User: The target is a TIR domain-containing protein from Alphaproteobacteria: MAYHVFVSHGWHDRWIARQFARAIRHDAGAEPIVDIFDVKKGDRIDDRIRELLPKCEELVALITPWSVTRNWVWNEIGAAWILDKRIVAVLYGVTLAEIDVEKGGRACLTSRNVVLLDEFDDYVAELAERVKGVS

The starting nanobody, numbered sequentially, is: EVQLVESGGGLVQAGGSLRLSCAASGFTISTYAMDWYRQAPGKQRVVVASIYSNGRIPYSNSVKGRFTISRDNAKNTVYLQMNSLKPEDTAVYYCAASEDDDDDDDEYVYWGQGTQVTVSS

Folding the sequences together gives this model.
Amino acid sequence: MAYHVFVSHGWHDRWIARQFARAIRHDAGAEPIVDIFDVKKGDRIDDRIRELLPKCEELVALITPWSVTRNWVWNEIGAAWILDKRIVAVLYGVTLAEIDVEKGGRACLTSRNVVLLDEFDDYVAELAERVKGVS
Amino acid sequence: EVQLVESGGGLVQAGGSLRLSCAASGFTISTYAMDWYRQAPGKQRVVVASIYSNGRIPYSNSVKGRFTISRDNAKNTVYLQMNSLKPEDTAVYYCAASEDDDDDDDEYVYWGQGTQVTVSS
Repeated sequence: MAYHVFVSHGWHDRWIARQFARAIRHDAGAEPIVDIFDVKKGDRIDDRIRELLPKCEELVALITPWSVTRNWVWNEIGAAWILDKRIVAVLYGVTLAEIDVEKGGRACLTSRNVVLLDEFDDYVAELAERVKGVS
Repeated sequence: EVQLVESGGGLVQAGGSLRLSCAASGFTISTYAMDWYRQAPGKQRVVVASIYSNGRIPYSNSVKGRFTISRDNAKNTVYLQMNSLKPEDTAVYYCAASEDDDDDDDEYVYWGQGTQVTVSS
């Protein structure tokens, strides 16, 4: 039984997102969906939200100086919130206080679901326990 | 033909400064997002600074406060002022351009050939 993790990220952060996906798969035993590289020719980016996110158990969003102002990242967070999915925001180069509160998705984030990048190994260990609980 | 040509790299002692230039031809930079990437030996190419058409300028934590990106639209040129250089800044630096339309899956990225920066201790 696969535990799917949607990895939300911006274009500039795709290398970091790839490293997250490797750790999620290798160290936690979960199945990452990094759909910016899985979008087929002719697909729209908003189809990513409608078709893939409902299939995931949780969403991990990479929030950086480049992604923090991108509407699509916050749309994905808002969609996960509506679908009652677990949401984890990994902050790199930004703080929660610096995030633009005008974005609707920000209302879904508290100190309880925010992880600093240097705490990512702790997140992966917690994810591994969730994956064991599903099996 | 779209072309980005980086220049200004070289050898510099730690604590020193360099100014990189990226001259664009075949398109007008004013409506594009202009990026500086770097690639250290054996590492992946990573973004260090960008300048968007609306004036927003993100930096990576590793260069924030030391590097300054700017552009001169009249010269169709982007600059990277690099101060307080460290040996870990040693890399090939690349200029890149993408359409600035808030669409993160935009595949239209133009790349320069790169300029070597070497910082000795």

Expert: All structures and binding outcomes here are computed predictions, not laboratory measurements.

User: Do the nanobody mutations p.Tyr52Phe and p.Asp106Pro make a stronger binder or a weaker one?

Expert: A stronger one, by prediction, so this becomes the working design. In CDR2, Phe52 gives up tyrosine's hydrogen bond to target Arg70 and rests against target His12 and Trp66. In CDR3, Pro106 replaces an unengaged aspartate, meeting target Trp11 and hydrogen-bonding through its backbone to target Lys41. Better aromatic packing plausibly helps, though neither mutation is tested alone.

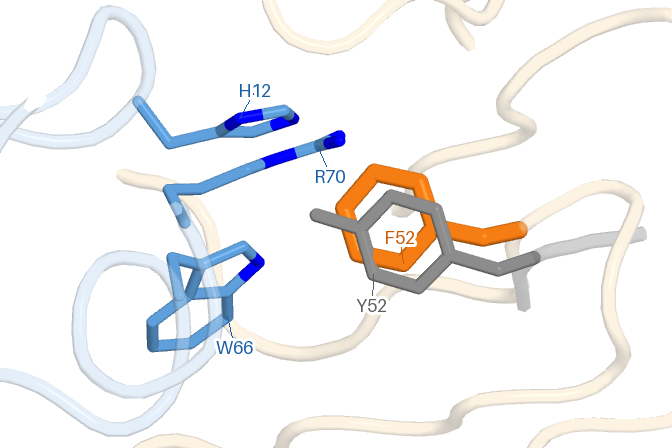
The p.Tyr52Phe site near target His12, Trp66 and Arg70, with the old side chain gray, the new orange and target residues blue. Throughout, dashed lines are the polar contacts of just the one model drawn; the text follows the consensus of the predictions, so the two can differ.

User: Rate p.Ser98Val with p.Pro106Asp: helps, hurts, or neutral?

Expert: Hurts predicted binding badly, leaving no reliable pose. Ser98 has no stable target contact, whereas replacing Pro106 removes a ring that lies against target Trp11. Either that loss or valine's bulk could be responsible.

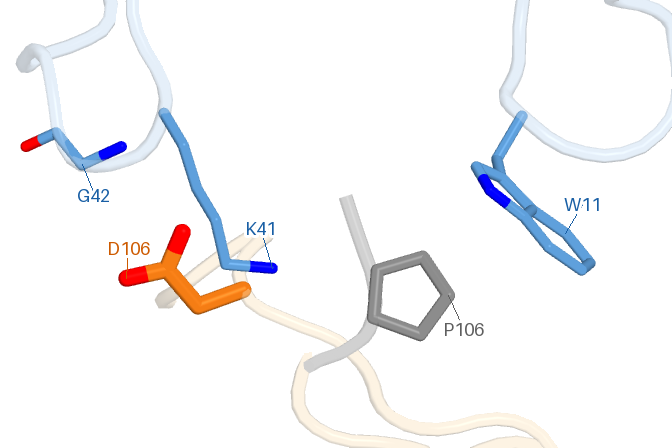
The p.Pro106Asp mutation overlaid on the working design's pose, near target Trp11 and Lys41.

User: True or false: p.Phe52Tyr, p.Asp104Ser and p.Pro106Tyr would favor binding over the working design.

Expert: False; they are predicted to disfavor it. Tyr52 only grazes target His12, Trp66 and Arg70. Ser104 loses aspartate's hydrogen bond and packing with target Trp72, and Tyr106 trades proline's contacts for a brush with target Val39.

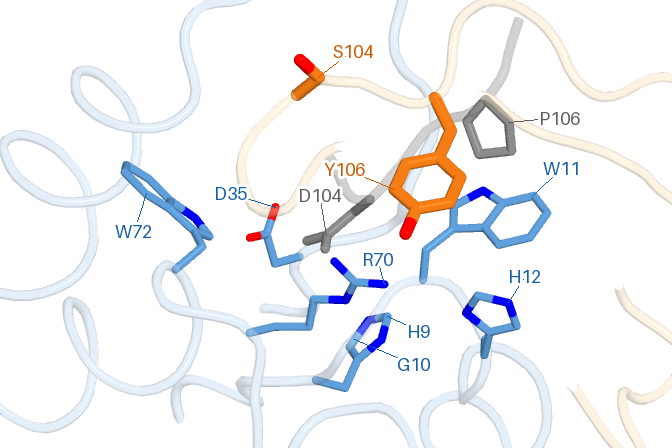
The p.Pro106Tyr and p.Asp104Ser sites with target Trp11, His12 and Trp72.

User: Is a candidate with p.Asp101Glu, p.Glu107Arg and p.Val109Leu stronger or weaker?

Expert: Far weaker in the prediction, with no dependable placement. The original residues contact target Arg70, Lys41 and Trp11, respectively. Arg107 may repel that lysine, but its effect is not isolated.

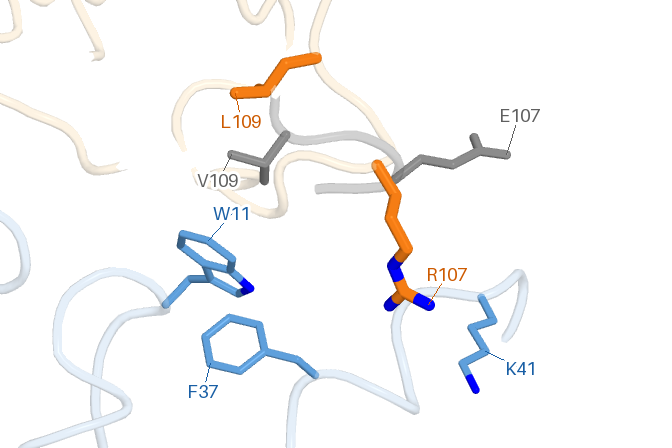
The p.Glu107Arg and p.Val109Leu sites with target Trp11, Phe37 and Lys41.

User: Does p.Asp100Gly with p.Asp105Glu help, hurt, or do neither?

Expert: Neither; predicted binding is similar, and the working design stays. Gly100 forfeits a salt bridge to target Arg70, and binder Asp101 loses its backbone bond there. Possibly in compensation, Glu105 sits more firmly against target Trp11, while binder Tyr37 and Trp111 reach target Trp15.

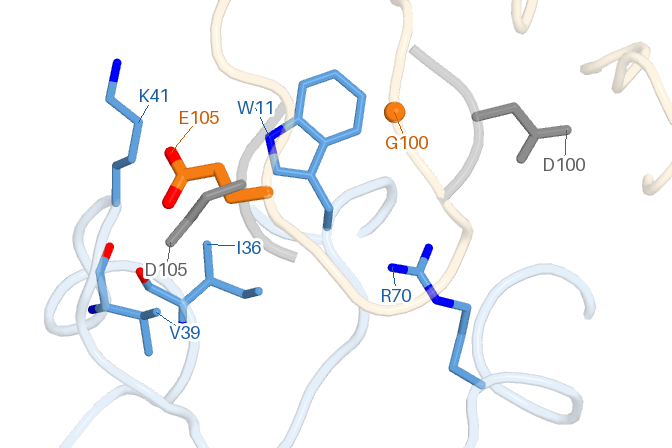
The p.Asp105Glu and p.Asp100Gly sites with target Trp11, Lys41 and Arg70.

User: True or false: p.Asn54Ala, p.Ser98Val and p.Pro106Asp would favor binding.

Expert: False; computed binding falls sharply, and the pose is uncertain. Of the replaced residues, only Pro106 steadily contacts the target. The mutations at 98 and 106 already do badly together, and Ala54 does not rescue them.

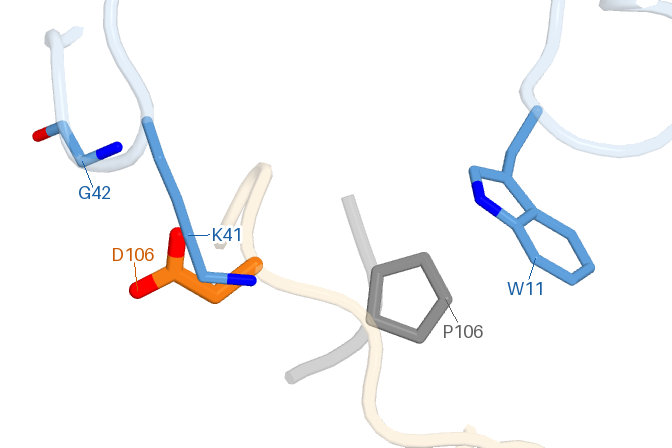
The p.Pro106Asp mutation superimposed on the working design's pose, beside target Trp11, Lys41 and Gly42.

User: Stronger or weaker with p.Arg56Thr, p.Asp104Leu and p.Pro106Trp?

Expert: Neither; modelled binding is about equal, so these are not kept. Thr56 loses arginine's hydrogen bonds to target Pro65 and Thr69, and Leu104 loses the bond to target Trp72. The pose shifts, with Trp106 spreading across target Phe37, Val39, Lys40, Lys41 and Asp43. New polar links to target Lys41 and Asn71 may also offset the losses.

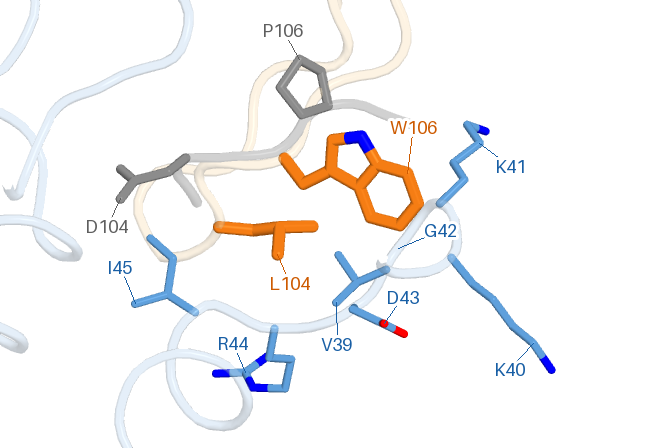
The p.Pro106Trp and p.Asp104Leu sites near target Val39 through Ile45, with the old binder overlaid on the new pose.

User: How would you rate p.Ser98Ala with p.Asp105Pro?

Expert: The pair helps predicted binding and joins the working design. Asp105 only skims target Trp11, whereas Pro105 nestles against target Ile36 and Ile45, which suit its nonpolar ring. Binder Asp102 and Asp103 gain hydrogen bonds to target Asn71, although binder Ser60 and Asp101 lose contacts. Proline may steady the loop; Ala98, still without a stable contact, could contribute indirectly.

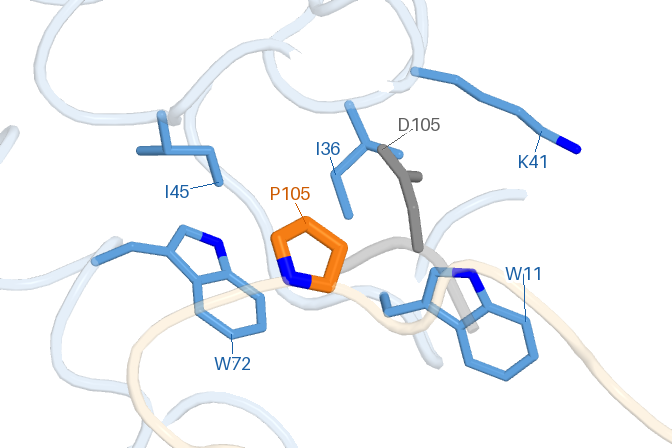
The p.Asp105Pro site with target Trp11, Ile36 and Ile45.

User: True or false: p.Ser50Tyr, p.Arg56Tyr and p.Pro105Leu would improve binding.

Expert: False; expected binding is much worse, and no credible pose emerges. Ser50 and Arg56 hydrogen-bond to target Trp66 and Thr69, respectively, while Pro105 fits against the two target isoleucines. The replacements may crowd these sites or loosen CDR3.

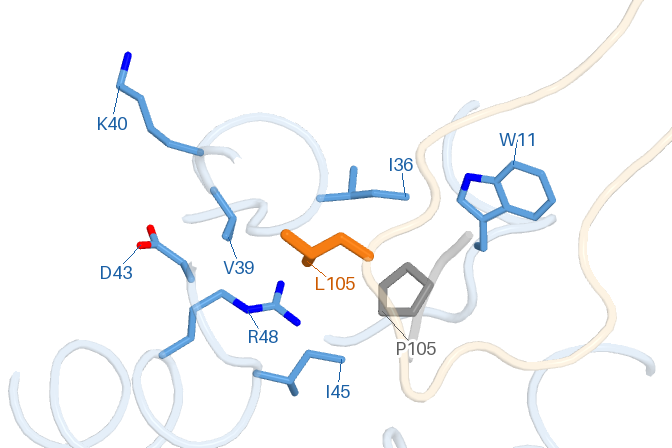
The p.Pro105Leu site with target Trp11, Ile36 and Ile45.

User: Do p.Ala33Ile, p.Asn54Ser and p.Tyr108Pro give a stronger or weaker candidate?

Expert: A stronger one, as modelled, and all three enter the working design. None of the old residues has a steady target partner. Now Ile33 reaches target His12 and Pro108 meets target Trp11, while Ser54 stays unengaged. Binder Tyr37 and Glu107 also gain contacts with that tryptophan as Pro106 and Val109 release it. Binder Phe52 leaves target His12, and binder Asp102 adds a bond to target Asn71. The benefit may come from this broader repacking.

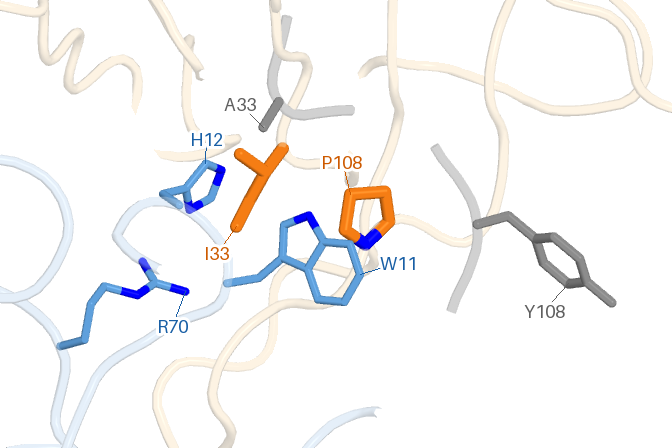
The p.Ala33Ile and p.Tyr108Pro sites with target Trp11, His12 and Arg70.

User: Rate p.Asp100Glu with p.Asp101Ala: helpful, harmful, or neutral?

Expert: Harmful to predicted binding. Glu100 keeps the salt bridge to target Arg70, and Ala101 turns a faint contact with that arginine into a backbone hydrogen bond. These contacts do not explain the decline.

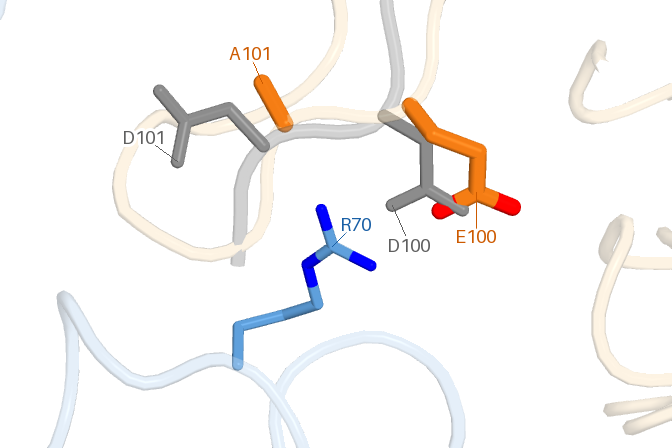
The p.Asp100Glu and p.Asp101Ala sites with target Arg70.

User: True or false: p.Asp35Gly with p.Arg56Gly would favor binding.

Expert: False; the predicted loss is large. Binder Asp35 hydrogen-bonds to target His12, while Arg56 bonds to the backbone of target Pro65 and leans on target Thr69. Glycine has no side chain for either job. The pose shifts, and despite new CDR3 contacts, the framework loses interactions with target Trp11 and Trp15.

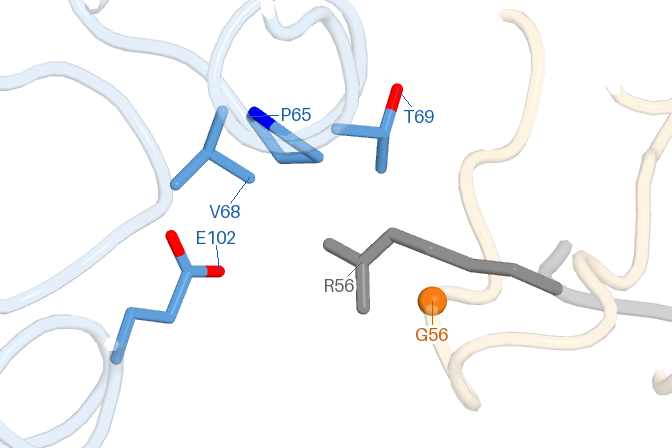
The p.Arg56Gly site with target Pro65, Val68 and Thr69.

User: Is binding stronger or weaker with p.Asp101Pro and p.Pro105Glu?

Expert: Weaker, by prediction. Pro101 gains a backbone bond to target Arg70. In the working design, Pro105 now lies against target Phe37, Ile45 and Trp72; Glu105 keeps only the last, while adding hydrogen bonds to target Trp11 and His12. Binder Asp102 loses bonds to target Asn71 and Trp72, so the new interactions may cost better ones.

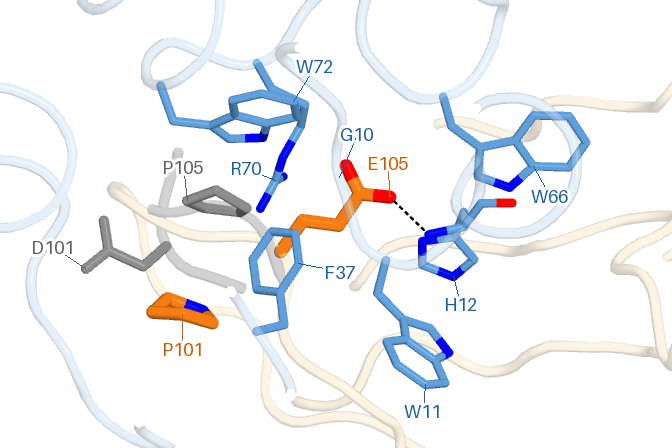
The p.Pro105Glu and p.Asp101Pro sites with target Trp11, His12, Arg70 and Trp72.

User: Do p.Phe52Tyr, p.Pro58Phe and p.Pro105Asp help or hurt?

Expert: They hurt computed binding severely, leaving no trustworthy pose. Phe52 and Pro58 both touch target Trp66, and Pro105 occupies a nonpolar patch. Crowding that tryptophan or placing charge in the patch could explain the result.

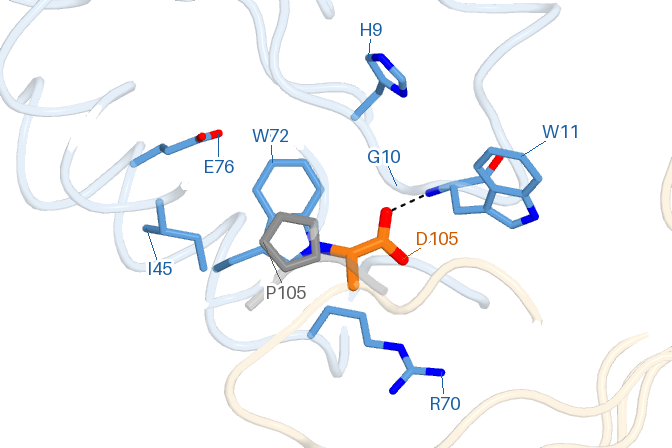
The p.Pro105Asp site with target Trp11, Ile45 and Trp72.

User: True or false: p.Asp35Asn, p.Asp104Gln and p.Pro105Gln would improve on the working design.

Expert: False; predicted binding weakens. Asn35 preserves the bond to target His12, and position 104 remains loosely engaged. Gln105 keeps target Phe37 and Trp72 but exchanges Ile45 for Gly10. Lost rigidity or negative charge may matter, though the contacts leave the cause open.

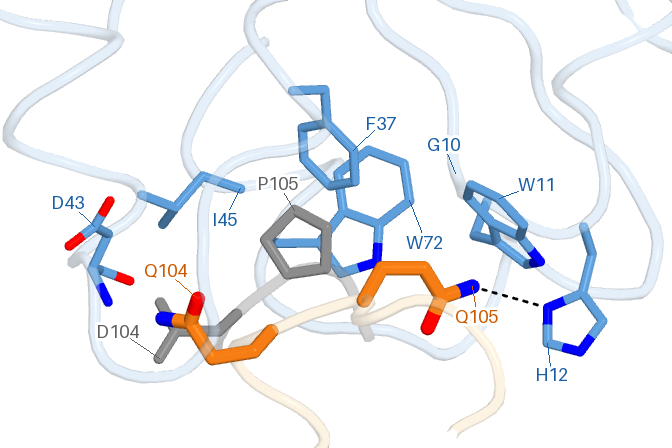
The p.Pro105Gln and p.Asp104Gln sites with target Gly10, Phe37, Ile45 and Trp72.

User: Which design is best overall, and what does this target want?

Expert: The best carries p.Ala33Ile, p.Tyr52Phe, p.Asn54Ser, p.Ser98Ala, p.Asp105Pro, p.Asp106Pro and p.Tyr108Pro. It is predicted to bind far better than the start, with moderate confidence in its interface.

Its sequence is: EVQLVESGGGLVQAGGSLRLSCAASGFTISTYIMDWYRQAPGKQRVVVASIFSSGRIPYSNSVKGRFTISRDNAKNTVYLQMNSLKPEDTAVYYCAAAEDDDDDPPEPVYWGQGTQVTVSS

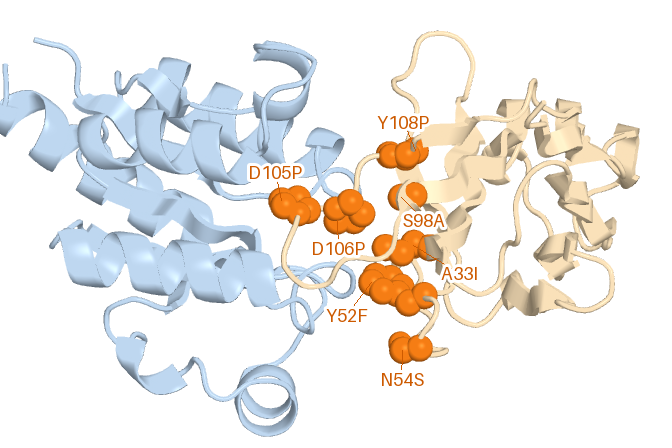
The whole complex, with the target pale blue, the binder pale orange and mutated side chains as orange spheres.

The predictions favor nonpolar packing around the target's aromatic residues: binder Ile33 on His12, Phe52 and Pro58 on Trp66, Pro105 on Phe37 and Trp72, and Pro108 on Trp11. The framework joins in, with Tyr37 and Trp111 on target Trp11, Gln44 and Val46 on target Trp15, and Val47 on target His12 and Trp66.

They also favor keeping hydrogen-bonding side chains at binder Asp35, Ser50 and Arg56, and acidic Asp100, Asp102 and Asp103 facing target Arg70 and Asn71.

They disfavor combinations that put glycine at binder 35 and 56, bulky rings at 50 or 58, arginine at 107, or Val98 with Asp106, as well as those replacing Pro105. Because every candidate changes several residues, each individual preference remains an inference.